Student: An aspartate in a loop of our target, a bacterial HEPN domain-containing protein, meets both a tyrosine and an arginine from a 67-residue minibinder.

Target sequence: MGGNLITGRGQAAYRLELARGFLEEARQDKVLERWRSAVDGAQLAVENAGKAALALAGQIGRTHNPATQLRRLIGEERFDPAYSEKLERLAELAELLGPDIHVQTDYGDEVEGRTPWELFDEADAGQALVVAEEAVSLANQLISKESHEQ

Starting binder: DDPPVLFFAIKARAYSAYRALARAGSPEERERIREEGKAALRDVLEASGGNPEIRAKYDAYVARIER

What surrounds that aspartate?

Tutor: That is the target's D109, touched by binder residues Y15 in helix 1 and R64 in helix 3. Elsewhere on helix 1, the binder's F8 rests among the target's V39, L97, I101 and A128. All structures and changes in binding here are predictions, not measurements.

Student: Take D2T+F7L. The binder's D2, in a loop, grazes target V130, and F7, in helix 1, grazes target Q127.

Tutor: The predicted effect is strongly positive, making this mutant the baseline for further changes. T2 has no stable contact and L7 still grazes Q127, so neither explains the gain directly. Binder L6, F8 and K11 pick up target L96, D124 and Q104 respectively, while F8 leaves I101.

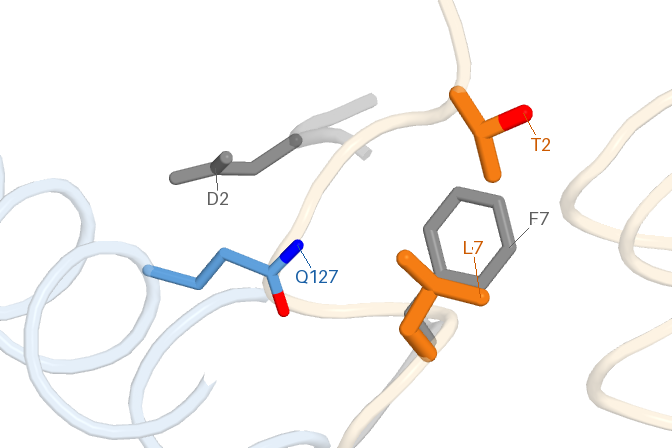
D2T+F7L near target Q127, with the old binder laid onto the new pose, old side chains gray, new ones orange and target residues blue. These views use one predicted model apiece and draw its polar contacts as dashes; the description keeps to bonds found in a majority of the models.

Student: What about V5L? This helix 1 valine lies against the target's L93, L96 and V131.

Tutor: The modelled interface deteriorates sharply. Leucine keeps L96 and V131 but loses L93, perhaps because its longer side chain fits this patch poorly in this pose.

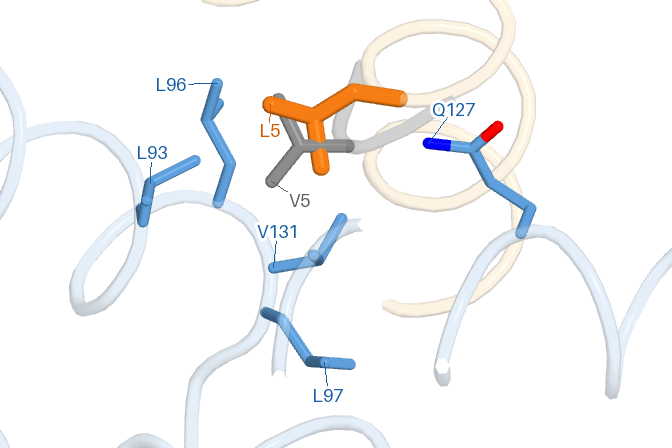
V5L with target L93, L96, L97, Q127 and V131.

Student: And L6I+R64Y? L6, in helix 1, touches target L96, while R64 forms a salt bridge with target D109 and leans on E112.

Tutor: It is predicted to be strongly deleterious. I6 retains L96, but Y64 touches only target V111. Losing a positive charge beside an acidic loop is a plausible cause, although the two changes cannot be separated.

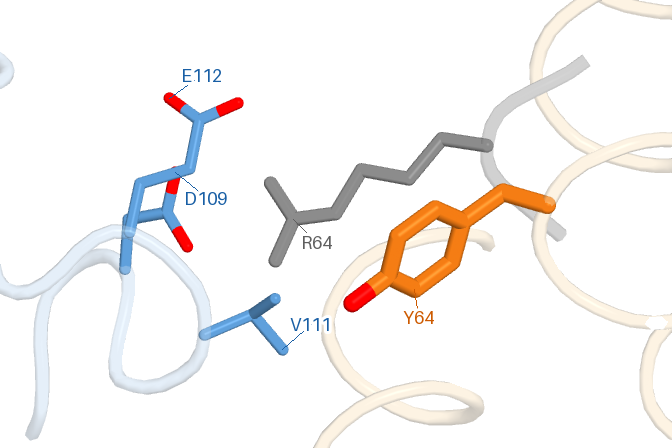
R64Y with target D109, V111 and E112.

Student: How does L6I+R64K fare, starting from those same contacts?

Tutor: The predicted effect is again strongly negative, and no reliable pose emerges. Lysine preserves the charge, so either arginine's reach and hydrogen bonding matter, or the branched I6 is harmful, or both.

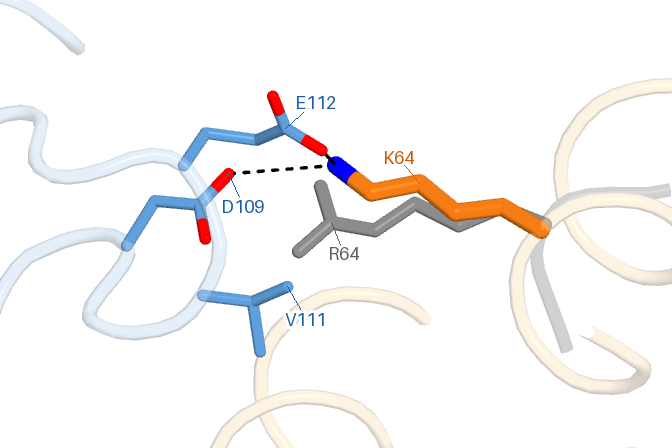
R64K with target D109, V111 and E112.

Student: Consider F8P+R64V. F8 contacts the target's V39, L97, D124, Q127 and A128, and R64 pairs with D109.

Tutor: The modelled interface deteriorates greatly, and the binder cannot be placed with confidence. Proline removes the aromatic ring and may distort the helix, while valine cannot form a salt bridge. Either could be responsible.

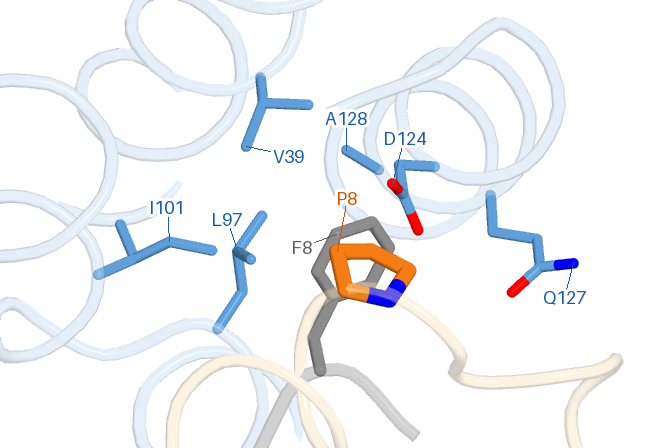
F8P with target V39, L97, I101, D124, Q127 and A128.

Student: What of P4Q+A9M, both in helix 1? P4 rests on target Q127, and A9 on target L96.

Tutor: This mutant is predicted to be deleterious. M9 keeps L96, but Q4 only brushes Q127, and binder V5 and L6 lose hydrophobic contacts. New polar links, from binder D1 to target R89 and binder S16 to target D100, apparently fail to compensate.

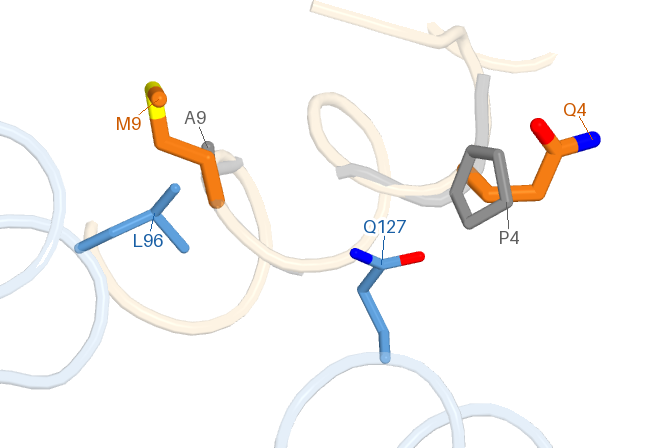
P4Q+A9M near target L96 and Q127, with the old binder laid onto the new pose.

Student: And K11L+R64Y? K11, in helix 1, touches target Q104 and hydrogen-bonds to the backbone of target L119, while R64 bridges to D109.

Tutor: The predicted effect is strongly negative, with no dependable pose to inspect. Both positions lose a charged hydrogen-bond donor, which may explain it, but their shares are unknown.

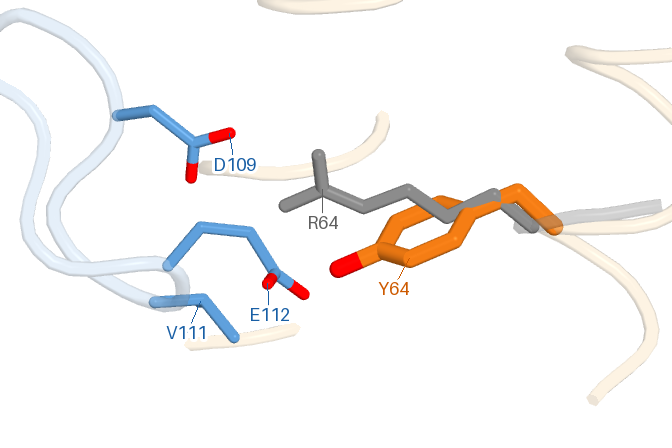
R64Y near target D109, V111 and E112, with the mutant laid onto the baseline pose.

Student: What does L6F do alone, where the leucine touches target L96?

Tutor: It is predicted to be neutral, so the baseline keeps L6. Phenylalanine also touches L96, and binder R13 gains hydrogen bonds to the backbone of target E95 and L96. There seems to be room for a ring but no reward.

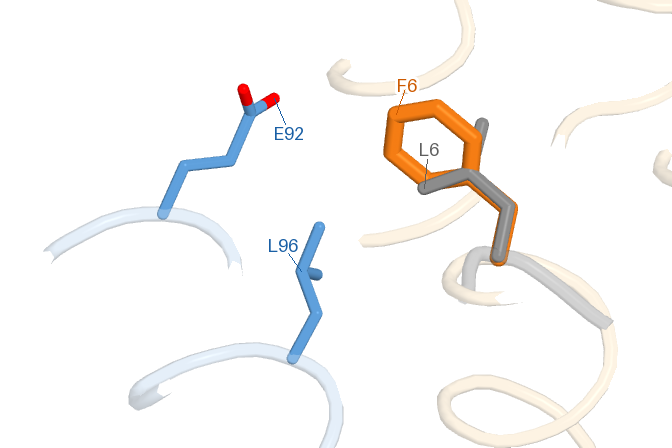
L6F with target E92 and L96.

Student: Take A12V+R67E. A12, in helix 1, meets target D100 and I101, and the terminal R67 forms a salt bridge with target E112.

Tutor: The modelled interface holds about level, and neither change is kept. The pose shifts, V12 merely skims target L96 and I101, and E67 has no lasting contact. Binder V5 loses its packing, while Y15 and S16 gain hydrogen bonds to target D109 and D100 respectively. Gains and losses may cancel.

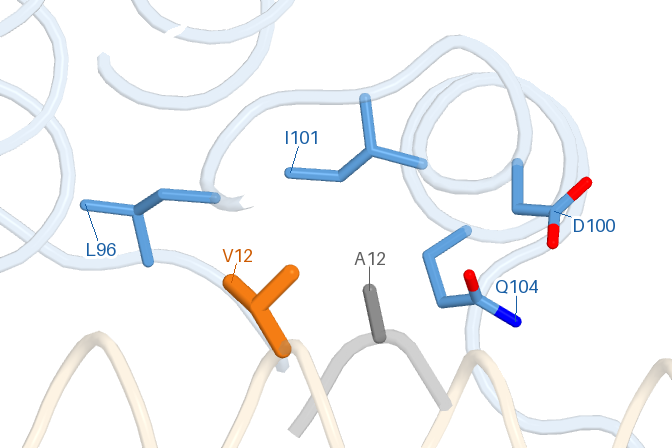
A12V with target L96, D100, I101 and Q104.

Student: How about P4I, replacing the proline against target Q127?

Tutor: A large negative effect is predicted. Isoleucine still touches Q127, so the contacts do not explain it. Proline's rigid backbone may help define the start of helix 1.

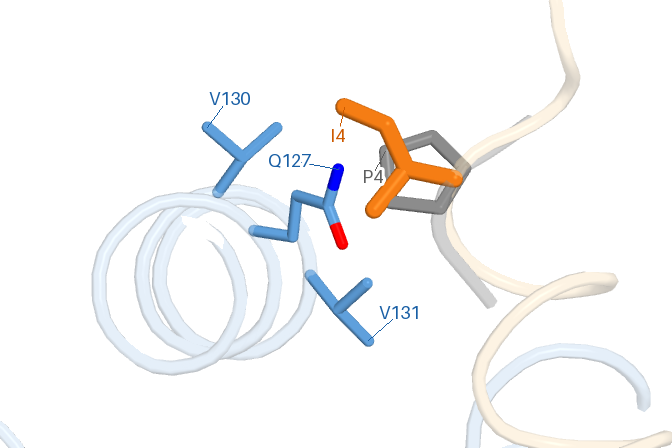
P4I with target Q127, V130 and V131.

Student: And P4K, at that same Q127 contact?

Tutor: It too is predicted to be strongly deleterious. Lysine hardly reaches Q127, and binder V5, L6 and A12 lose target L93, L96 and D100 respectively. With polar, hydrophobic and charged replacements all faring poorly, proline's geometry probably matters.

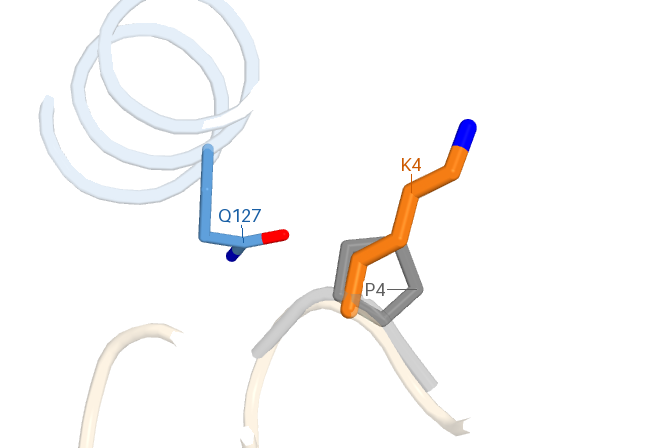
P4K near target Q127, with the old binder laid onto the new pose.

Student: Consider V5L+Y15R. V5 touches the target's L93, L96 and V131, and Y15 lies against its Q104, D109 and L119.

Tutor: The modelled interface deteriorates markedly. L5 trades L93 for Q127. R15 keeps the tyrosine's neighbours and hydrogen-bonds to Q104, but sits close to the target's positive R114. Repulsion may contribute, though V5L alone is already very costly on this baseline.

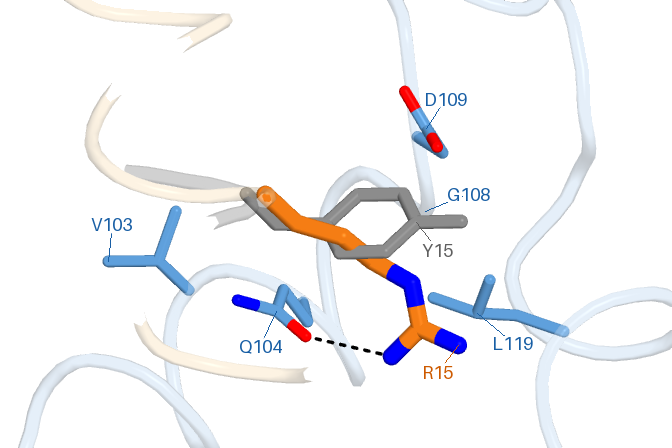
Y15R with target V103, Q104, G108, D109 and L119.

Student: What about A12L, where the alanine meets target D100 and I101?

Tutor: It is predicted to be beneficial and joins the baseline. L12 settles against target L96, L97 and I101, probably reaching hydrophobic surface that alanine and valine are too short to cover. The pose shifts: binder K11 packs against target D124, Y15 hydrogen-bonds to D109, and V5 exchanges its hydrophobic contacts for a backbone hydrogen bond to target Q127.

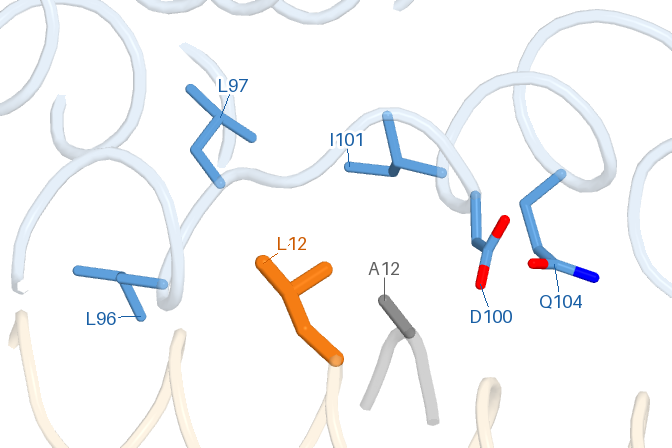
A12L with target L96, L97, D100, I101 and Q104.

Student: And F8Q+R64K? F8 now touches target L97, D124, Q127 and A128, and R64 still engages D109 and E112.

Tutor: The predicted effect is strongly negative, and the pose becomes uncertain. Glutamine is probably a poor substitute for a hydrophobic ring, and lysine may not reproduce arginine's pairing, but neither is isolated.

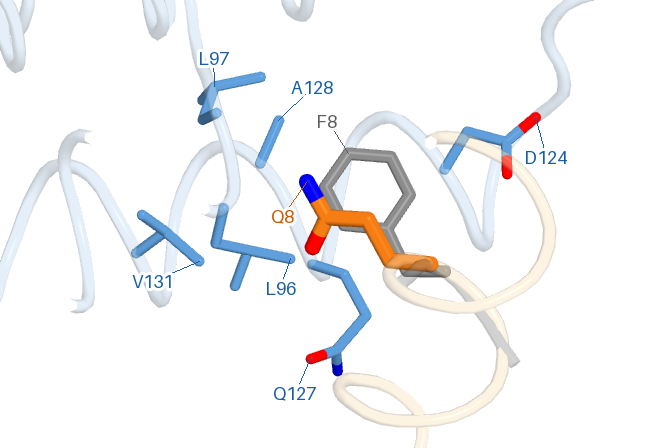
F8Q near target L97, D124, Q127 and A128, with the mutant laid onto the baseline pose.

Student: Take K11A+R64M. K11 bonds to the target's L119 backbone and forms a salt bridge with its D124, while R64 pairs with D109.

Tutor: This pair is predicted to be highly deleterious, leaving no trustworthy pose. Neither replacement can pair with an aspartate, so the lost charges are a likely cause.

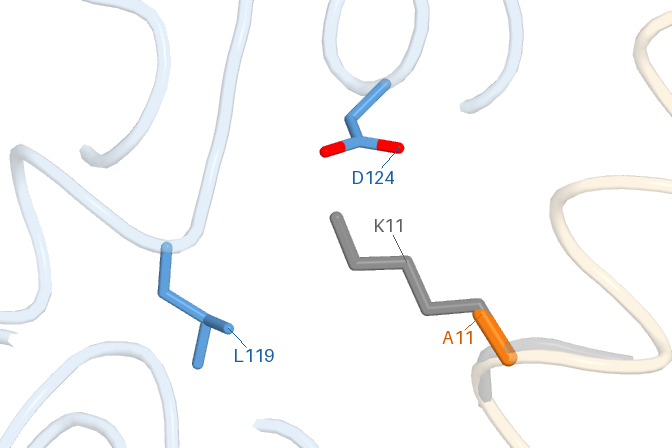
K11A near target L119 and D124, with the mutant laid onto the baseline pose.

Student: What does V5L do on this baseline, where the backbone of V5 hydrogen-bonds to target Q127?

Tutor: The modelled interface improves, and the change is kept. L5 retains that bond, while the distant binder R64 gains contact with target V111 and a salt bridge to E112. Local contacts do not explain the gain, but the shift accompanying A12L may leave room for leucine.

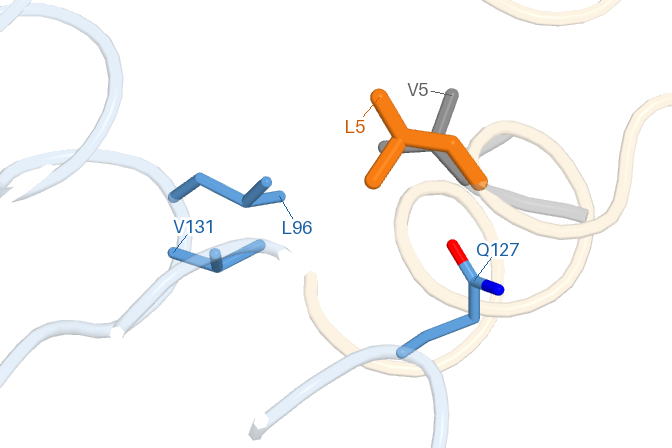
V5L with target L96, Q127 and V131.

Student: Which design comes out best overall?

Tutor: The one carrying D2T+V5L+F7L+A12L, whose predicted interface is confident and far better than the starting one.

Its sequence: DTPPLLLFAIKLRAYSAYRALARAGSPEERERIREEGKAALRDVLEASGGNPEIRAKYDAYVARIER

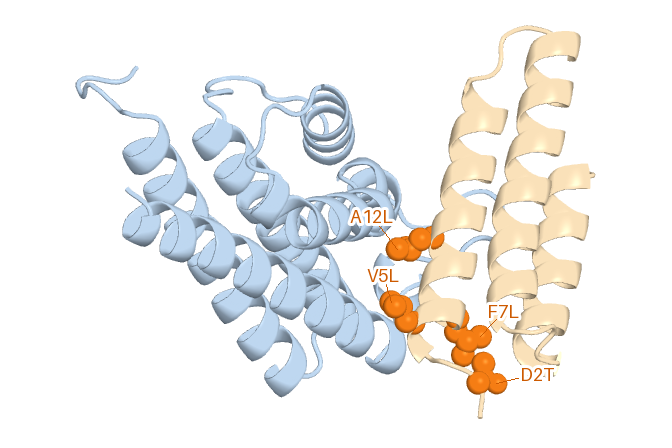
The final complex, with the target pale blue, the binder pale orange and side chains that differ from the start as orange spheres.

Student: So what does this target want from a binder?

Tutor: The predictions favor a helix with proline at position 4, an aromatic F8 against target L97 and A128, and a long hydrophobic L12 against target L96, L97 and I101. Around these, binder K11 pairs with target D124, Y15 hydrogen-bonds to D109 and R19 to Q104. Binder R64 and R67 face the target's acidic loop, with R64 bridging to D109 and E112.

They disfavor replacing P4, and every mutant that replaces F8, K11 or R64 fares much worse, although those changes always come in pairs. Position 6 tolerates phenylalanine, while position 5 depends on context: leucine is favored there only with L12 in place.